# Editing a nanobody against a Moraxella BrnT family toxin

The target is a BrnT family toxin from Moraxella, or one domain of it.

Target sequence: MNQTHIINDITFEWDSNKALLISKTHGVTFQECATILFNPTTITKQDYRDYGERRFISTGCSDKARILTVVWTERYDKIRLITGFLASKDQIKEFYYG

Starting nanobody: QVQLQESGGGLVQPGGSLRLSCAASGDGFGFYIVGWYRQAPGHQRELVAVKIAPLITYYTESVKGRFTISRDNARKMVYLQMNSLKPEDTAVYYCNAGIGFGVPSDDSEDNYWGQGTQVTVSS

Predicted structure:
């Protein structure tokens, strides 16, 4: 079941079951994940998957001062958050020294 | 390989406006993240604007509210509308296209630059 939220006039959506899963397994919420996308220090790479849907992988500092990695896509006029987790050691290195 | 060519620079008085254009050639333009950077004499190249996705755009603080980046994938064009120009905006402006933003890779073939267009704001 999709949930929707508006943050800075941008509509975000995510699956409610996935939101529960990442909260339990990674200790993050999609609400926090969305906040990294407004931080211009966030590193973003495109996922090269070939399905007509462009996915992005972003690593950045959240509004709780944690470095997160967030996988997302843009659908029509919404941003869909696919998953999120605390950044790996390699991703943290890339964020700071990259 | 993507090639980028900027145009639209010139001399303008403070408070004036310019629209920069960047024409892309090559395949896959719509896949790339596009941006504008600028370099003043004696300074490092700095970010002006980047369009990560249609809904996610970053601007450097000094240009927020004055500059607008846009793109037209069908025409393979990137634009920078510059309003309320100030002498501090004087620089060579470069168009950029790449598969990432903030990723350190000078030798990456995923990062392409134009030759630049001069913008001079002077009374």
């Amino acid at each position: 079941m999709n949930q929707t939220h508006i943050i800075n006039d941008i509509t975000f959506e995510w699956d409610s079951n996935k939101a529960l899963l990442i909260s339990k397994t990674h200790g993050v919420t999609f609400q926090e994940c969305a906040t990294i996308l407004f931080n211009p220090t966030t590193i973003t790479k495109q996922d090269y998957r070939d399905y007509g849907e462009r996915r992005f992988i972003s690593t950045g500092c959240s509004d709780k001062a944690r470095i997160l990695t967030v996988v997302w896509t843009e659908r029509y006029d919404k941003i869909r958050l696919i998953t999120g987790f605390l950044a790996s050691k390699d991703q943290i290195k890339e964020f700071y020294y990259g | 390989q993507v090639q980028l060519q900027e145009s639209g620079g010139g001399l303008v008085q403070p408070g004036g406006s310019l629209r920069l254009s960047c024409a892309a050639s090559g395949d896959g333009f719509g896949f790339y993240i596009v941006g504008w950077y600028r370099q003043a004499p004696g300074h490092q190249r700095e970010l002006v604007a980047v369009k990560i996705a249609p809904l996610i755009t970053y601007y450097t603080e000094s240009v927020k509210g004055r500059f607008t980046i846009s793109r037209d994938n069908a025409r393979k064009m990137v634009y920078l509308q510059m309003n309320s120009l100030k002498p501090e905006d004087t620089a060579v402006y470069y168009c950029n296209a790449g598969i990432g933003f903030g990723v350190p890779s000078d030798d990456s073939e995923d990062n392409y630059w134009g030759q630049g267009t001069q913008v001079t704001v002077s009374s």

All structures and outcomes here are computed rather than measured, so read every effect on binding as a prediction.

## G30D+I52R+G100N+F101L

What happens when these edits alter all three of the nanobody's binding loops (CDRs)?

The modelled interface deteriorates sharply, and the starting design remains the incumbent, the best so far. The mutant cannot be placed reliably on the target. In the incumbent, binder Ile52 rests against target Thr44, Phe56 and Trp72, a plausibly poor setting for a charge, but no single edit can be blamed.

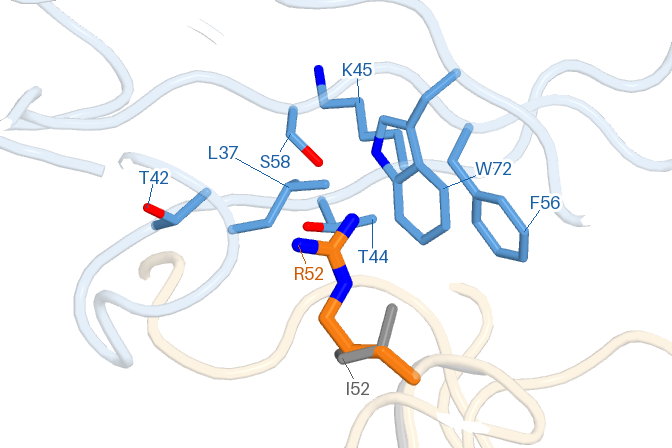
I52R laid onto the earlier pose near target Thr44, Phe56 and Trp72, with the old side chain gray, the new one orange and target residues blue. Each close-up shows one of several predicted models, with close polar atoms joined by dashes; some don't hold up in repeat predictions, and the text doesn't count them.

## F31Y+I33T

How does CDR1 respond to two added hydroxyl groups?

Predicted affinity decreases steeply, and no dependable pose emerges. Binder Phe31 originally lies against target Tyr48 and Arg54, and binder Ile33 against target Gln46. More polar side chains may disturb this packing, though their effects cannot be separated.

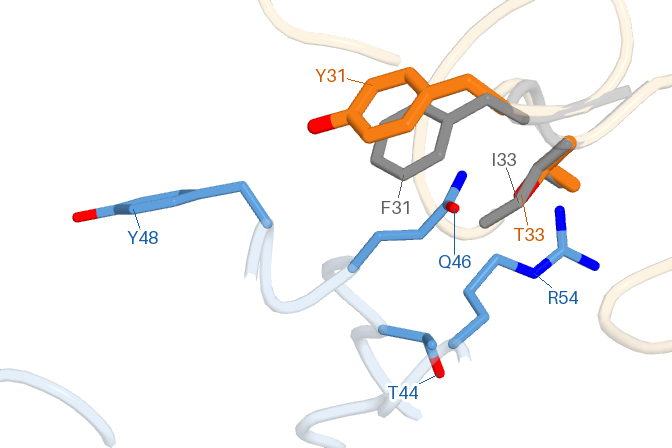
F31Y+I33T laid onto the earlier pose, beside target Gln46, Tyr48 and Arg54.

## F31I

Does CDR1 position 31 need an aromatic ring?

Predicted affinity is essentially unchanged, so the incumbent stays. Binder Ile31 keeps the backbone hydrogen bond to target Gln46 but gives up the one to Arg54, along with the packing on Tyr48 and Arg54. The ring's contacts therefore seem dispensable.

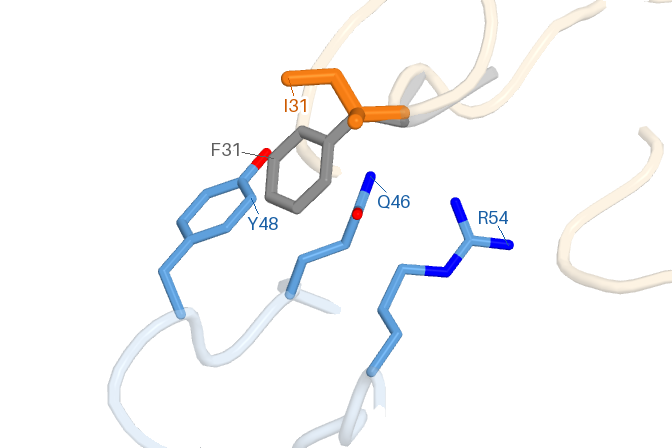
F31I with target Gln46, Tyr48 and Arg54.

## G30D

What does an aspartate at CDR1 position 30 do on its own?

It is predicted to strengthen binding greatly, and this mutant becomes the incumbent. Binder Asp30 makes the same backbone hydrogen bond to target Arg54 as glycine, while binder Ile33 loses its packing on target Gln46. These contacts do not explain the gain; a stiffer loop or longer-range attraction to the arginine might.

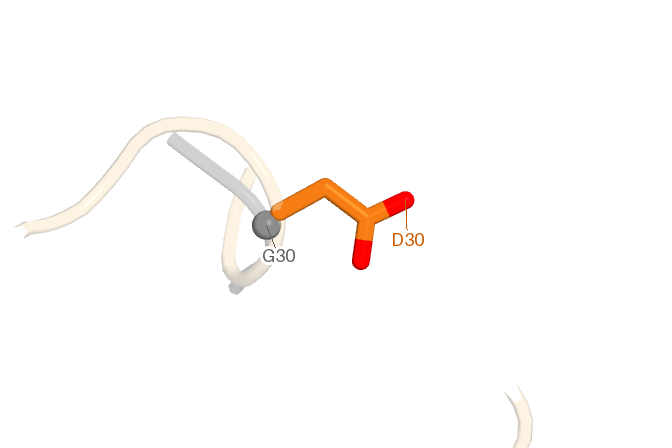
G30D, with no target residue near enough to be drawn.

## A53G+L55F+I99S+D110G

How do two CDR2 edits fare alongside two in CDR3?

The mutant is a far poorer predicted binder, with no trustworthy pose. In the incumbent, binder Ala53 touches target Phe56 and Trp72, binder Leu55 lies along target Asp77, Lys78 and Ile79, and binder Asp110 forms a salt bridge with target Arg49. Glycine can supply neither the methyl group nor the charge, although any of the edits could be responsible.

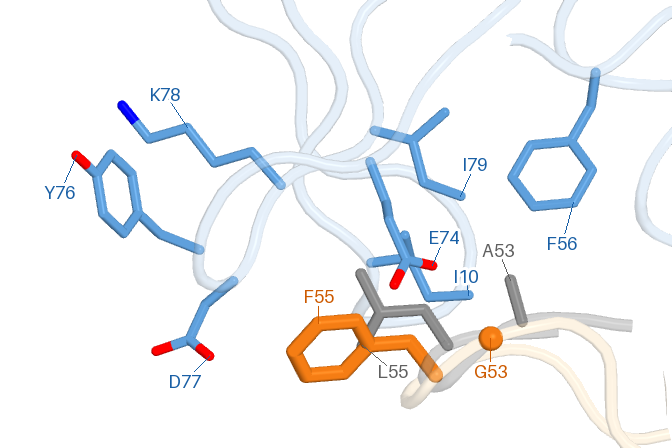
A53G+L55F laid onto the earlier pose, near target Phe56, Glu74 and Ile79.

## F101S+D110W

What follows when CDR3 loses one aromatic side chain and gains another?

The pair is predicted to weaken binding and is dropped. Binder Ser101 keeps the backbone pairing with target Thr44 and adds a hydrogen bond there, but binder Trp110 forfeits the salt bridge to target Arg49 and finds no lasting partner. Binder Phe31 also lets go of target Arg54, and binder Val103 of target Lys45. The losses apparently outweigh the gains.

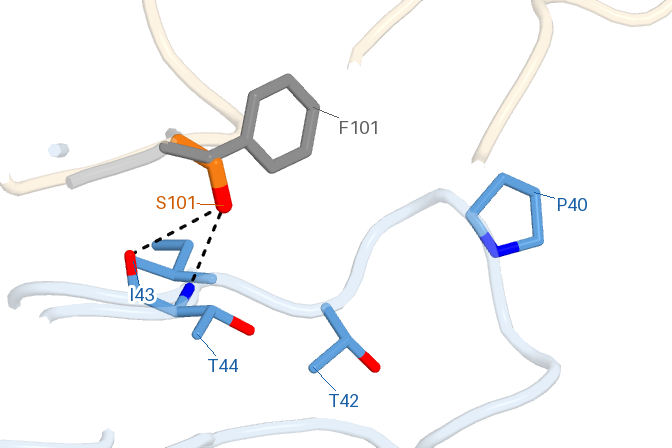
F101S with target Pro40, Thr42, Ile43 and Thr44.

## F31R+P54D

What comes of a positive charge in CDR1 and a negative one in CDR2?

Predicted affinity increases, and both edits join the incumbent. Binder Arg31 retains the backbone hydrogen bonds to target Gln46 and Arg54 without the ring's packing. Binder Asp54 gains a backbone hydrogen bond to target Glu74, and binder Tyr58 settles against target Leu37. Unlike proline, aspartate has a backbone NH to donate, which may offset the repulsion between the two acids, but neither edit is tested alone.

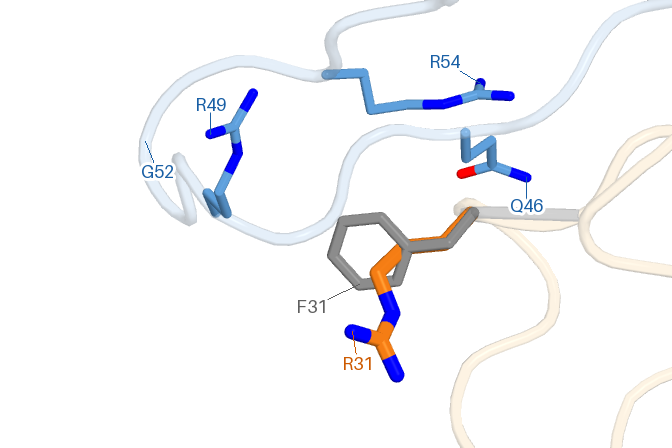
F31R with target Gln46, Arg49 and Arg54.

## I52K

Can lysine stand in for isoleucine in CDR2?

This edit is predicted to destabilize the complex severely, leaving no reliable pose. Binder Ile52 sits against target Thr44 and Trp72, where a charged group would probably shed water without finding a compensating partner. The same reasoning fits the earlier mutant containing I52R.

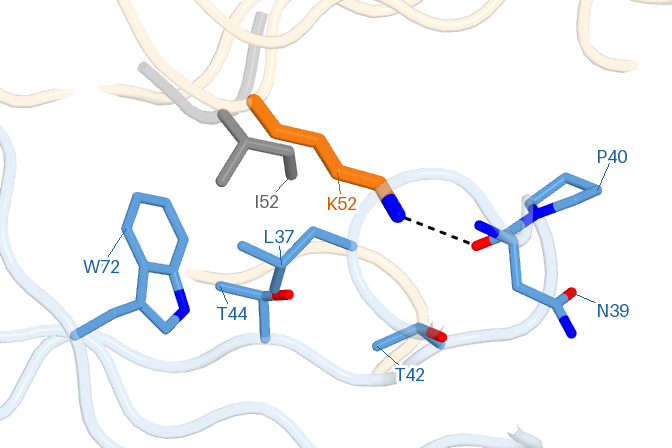
I52K near target Leu37, Thr44 and Trp72.

## Y58I

What if CDR2 trades a tyrosine for a smaller, purely nonpolar residue?

The modelled interface deteriorates, so tyrosine stays. Binder Ile58 still touches target Asn39 and Pro40 and now reaches Phe38, but it loses both the packing on Leu37 and the hydrogen bond to that residue's backbone. New nonpolar contacts seem unable to replace tyrosine's reach and hydroxyl.

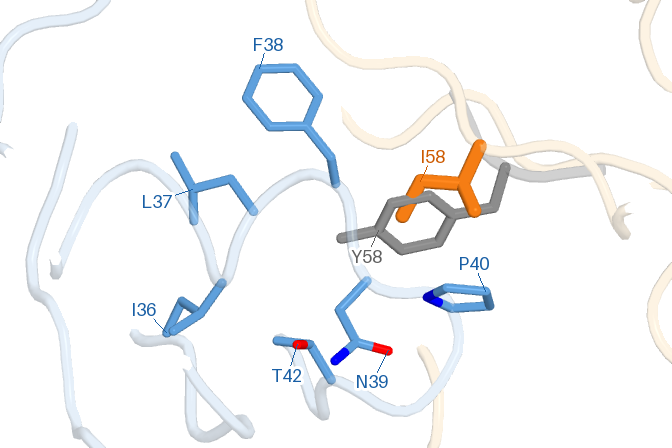
Y58I with target Leu37, Phe38, Asn39 and Pro40.

## I33Y

How does a larger side chain fare at CDR1 position 33?

Predicted affinity decreases sharply. Binder Ile33 only grazes target Thr44, Gln46 and Arg54, and tyrosine makes no persistent contact. Elsewhere, binder Tyr58 loses its packing on target Leu37 while binder Ile99 gains some on target Gln46. Such small shifts hardly explain the loss, which may reflect a role in supporting the loops.

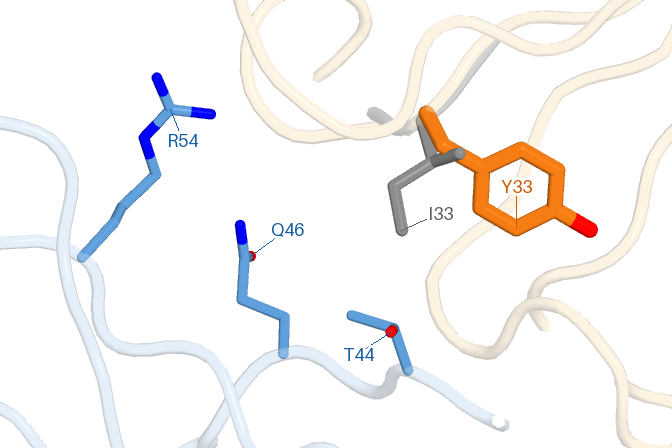
I33Y with target Thr44, Gln46 and Arg54.

## Y32I+Y58Q

What is the effect of replacing a tyrosine in both CDR1 and CDR2?

The result is a much poorer predicted binder whose placement is uncertain. Binder Tyr32 only brushes the target, whereas binder Tyr58 holds target Leu37, Asn39 and Pro40. Glutamine can form hydrogen bonds but lacks a ring's broad face, a plausible cost, though Y32I may also disturb its own loop.

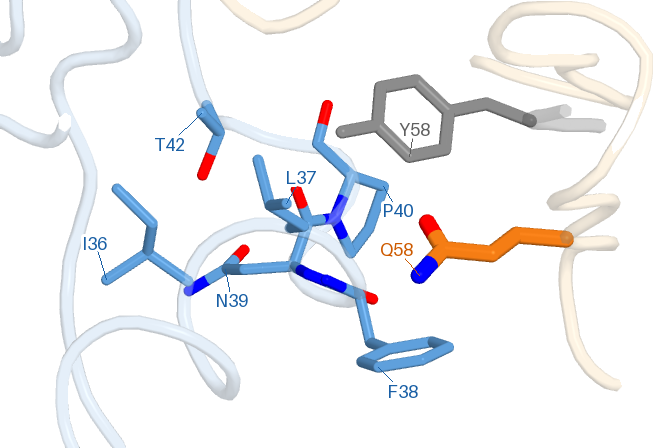
Y58Q near target Leu37, Asn39 and Pro40.

## A53Y+F101Y

What do new tyrosines in CDR2 and CDR3 bring?

Together they are predicted to weaken binding drastically, and no credible pose remains. Binder Ala53 fits against target Phe56 and Trp72, where a large ring may lack room. F101Y only adds a hydroxyl to a residue that meets target Thr44 through its backbone, making it the less likely culprit.

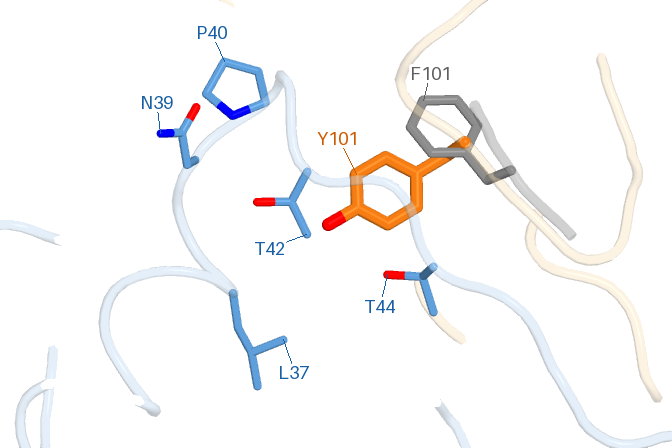
F101Y near target Pro40, Thr42 and Thr44.

## I33V

Does removing a single carbon at CDR1 position 33 matter?

The modelled interface deteriorates greatly. Binder Val33 has no stable target contact, and binder Arg31 loses its backbone hydrogen bond to target Arg54. Since larger and smaller replacements both fare badly, isoleucine may be needed to shape the nanobody's own surface.

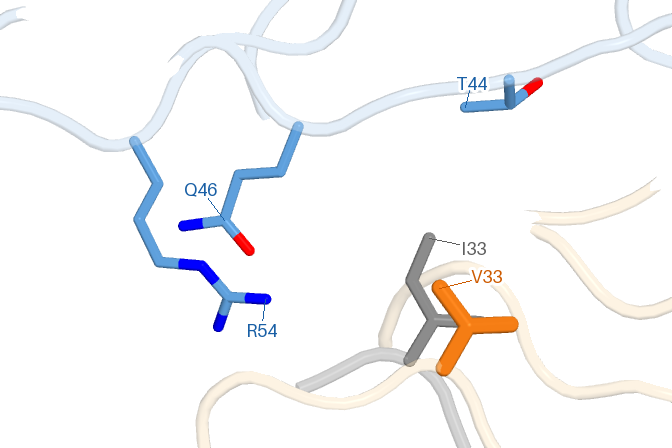
I33V with target Thr44, Gln46 and Arg54.

## F101H+V103N

How does a more polar CDR3 perform?

Predicted affinity decreases, and the incumbent stands. Binder His101 preserves the backbone pairing with target Thr44. Binder Asn103 exchanges valine's packing on target Ile43 and Lys45 for contact with Gly98 and a hydrogen bond to the Glu94 backbone. That bond may not repay the cost of removing water from the polar groups.

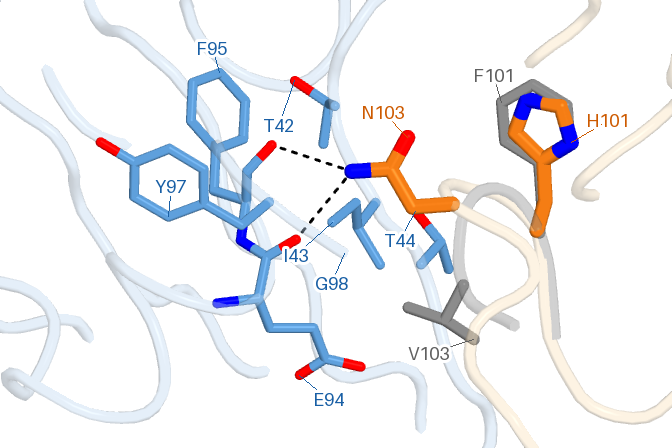
F101H+V103N with target Ile43, Thr44, Glu94 and Gly98.

## V103Y

And what about an aromatic ring at CDR3 position 103?

Predicted binding stays about level, so valine is kept. Binder Tyr103 maintains contact with target Ile43 and Lys45 and extends to Thr44 and Glu94. There appears to be room here, but little reward for filling it.

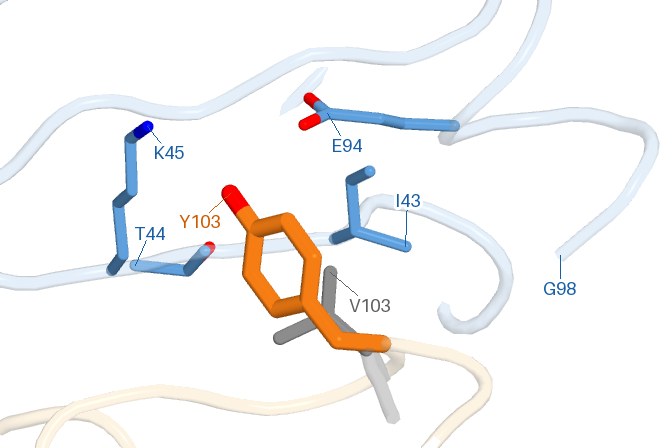
V103Y with target Ile43, Thr44, Lys45 and Glu94.

## A53S+I99L+G100T+F101Y

What happens when a serine in CDR2 accompanies three adjacent CDR3 edits?

The set is predicted to stabilize the complex, making this mutant the incumbent. Binder Ser53 keeps alanine's packing on target Phe56 and Trp72 and adds a hydrogen bond to Glu74. In CDR3, Leu99 reaches target Tyr48, Thr100 meets target Lys45, and Tyr101 forms a hydrogen bond to the backbone of target Pro40.

Backbone pairing with target Thr44 and Gln46 survives, although binder residues 54, 56 and 103 lose some packing. The credit belongs to the group, but the result suggests that A53Y was the trouble in A53Y+F101Y.

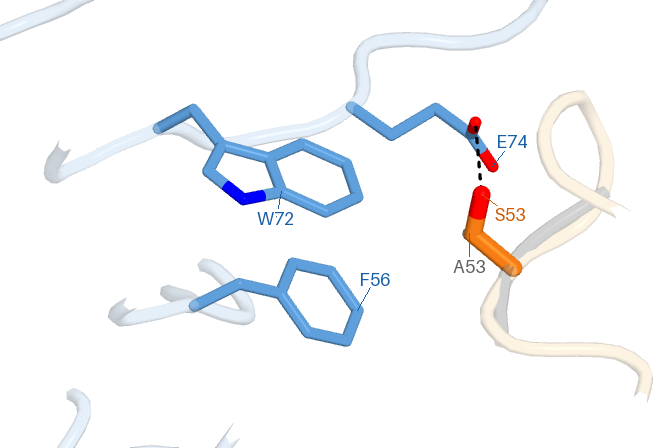
A53S with target Phe56, Trp72 and Glu74.

## D30E+Y32F+I33G+D54Y

How does a reworked CDR1 combine with removing an acid from CDR2?

This is a far poorer predicted binder. Binder Tyr54 keeps the backbone hydrogen bond to target Glu74 without the charge repulsion, yet binder Ser53 slips off target Phe56 and Trp72, and binder Tyr101 loses its bond to target Pro40. The edited CDR1 residues scarcely touch the target before or after. I33G is a reasonable suspect, given that position's sensitivity.

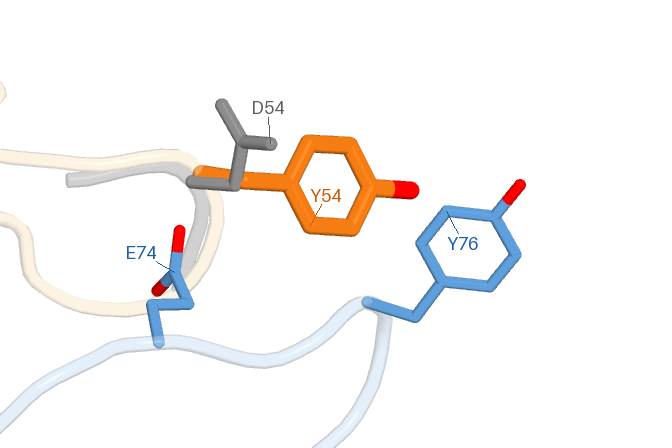
D54Y with target Glu74 and Tyr76.

## L55W

What does tryptophan do at CDR2 position 55?

Predicted affinity decreases dramatically, and the mutant has no convincing pose. Binder Leu55 nestles among target Glu74, Asp77, Lys78 and Ile79, with a backbone hydrogen bond to Glu74. An indole is probably too bulky, consistent with the earlier mutant containing L55F.

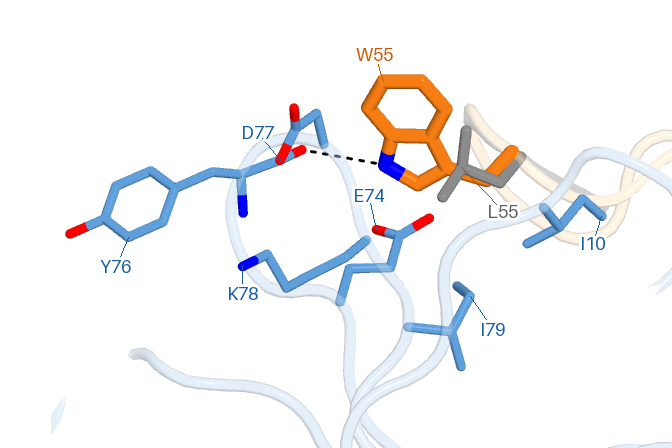
L55W near target Glu74, Asp77, Lys78 and Ile79.

## Y58R+L99S

Where do an arginine in CDR2 and a serine in CDR3 lead?

They are predicted to destabilize the complex strongly and are discarded. Binder Arg58 touches only target Pro40, abandoning Leu37, Phe38 and Asn39. Binder Ser99 keeps the backbone pairing with target Gln46 but loses Tyr48, and binder Tyr101 no longer bonds to target Pro40. Reduced packing at both edited sites may contribute.

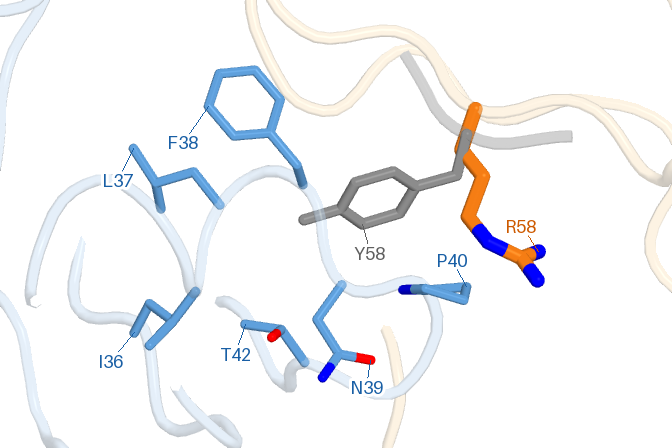
Y58R with target Leu37, Phe38, Asn39 and Pro40.

## G30D+F31R+A53S+P54D+I99L+G100T+F101Y

The best design overall carries these edits. It is a far better predicted binder than the starting nanobody, and its interface is modelled with confidence.

Final sequence: QVQLQESGGGLVQPGGSLRLSCAASGDGFDRYIVGWYRQAPGHQRELVAVKISDLITYYTESVKGRFTISRDNARKMVYLQMNSLKPEDTAVYYCNAGLTYGVPSDDSEDNYWGQGTQVTVSS

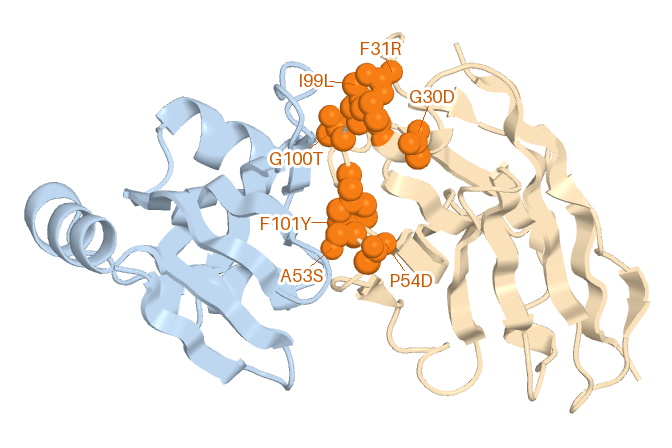
The final complex, with the target pale blue, the binder pale orange and side chains that differ from the start as orange spheres.

## What this target wants

In CDR2, the predictions favor a close, largely nonpolar fit: Ile52 against target Thr44 and Trp72, a small residue at 53 against target Phe56 and Trp72, and Leu55 and Ile56 against target Ile79. Binder Tyr58 offers both a ring and a hydroxyl to the target stretch from Leu37 to Pro40.

In CDR3, they favor backbone pairing with target Thr44 and Gln46, supplemented by the side chains of binder Leu99, Thr100 and Tyr101. Valine and tyrosine serve about equally at binder position 103. In CDR1, Asp30 and Ile33 are preferred despite little direct contact, while position 31 bonds through its backbone and accepts several side chains.

The predictions argue against a positive charge at binder position 52, large rings at 55 and probably 53, and replacing Ile33 or Tyr58.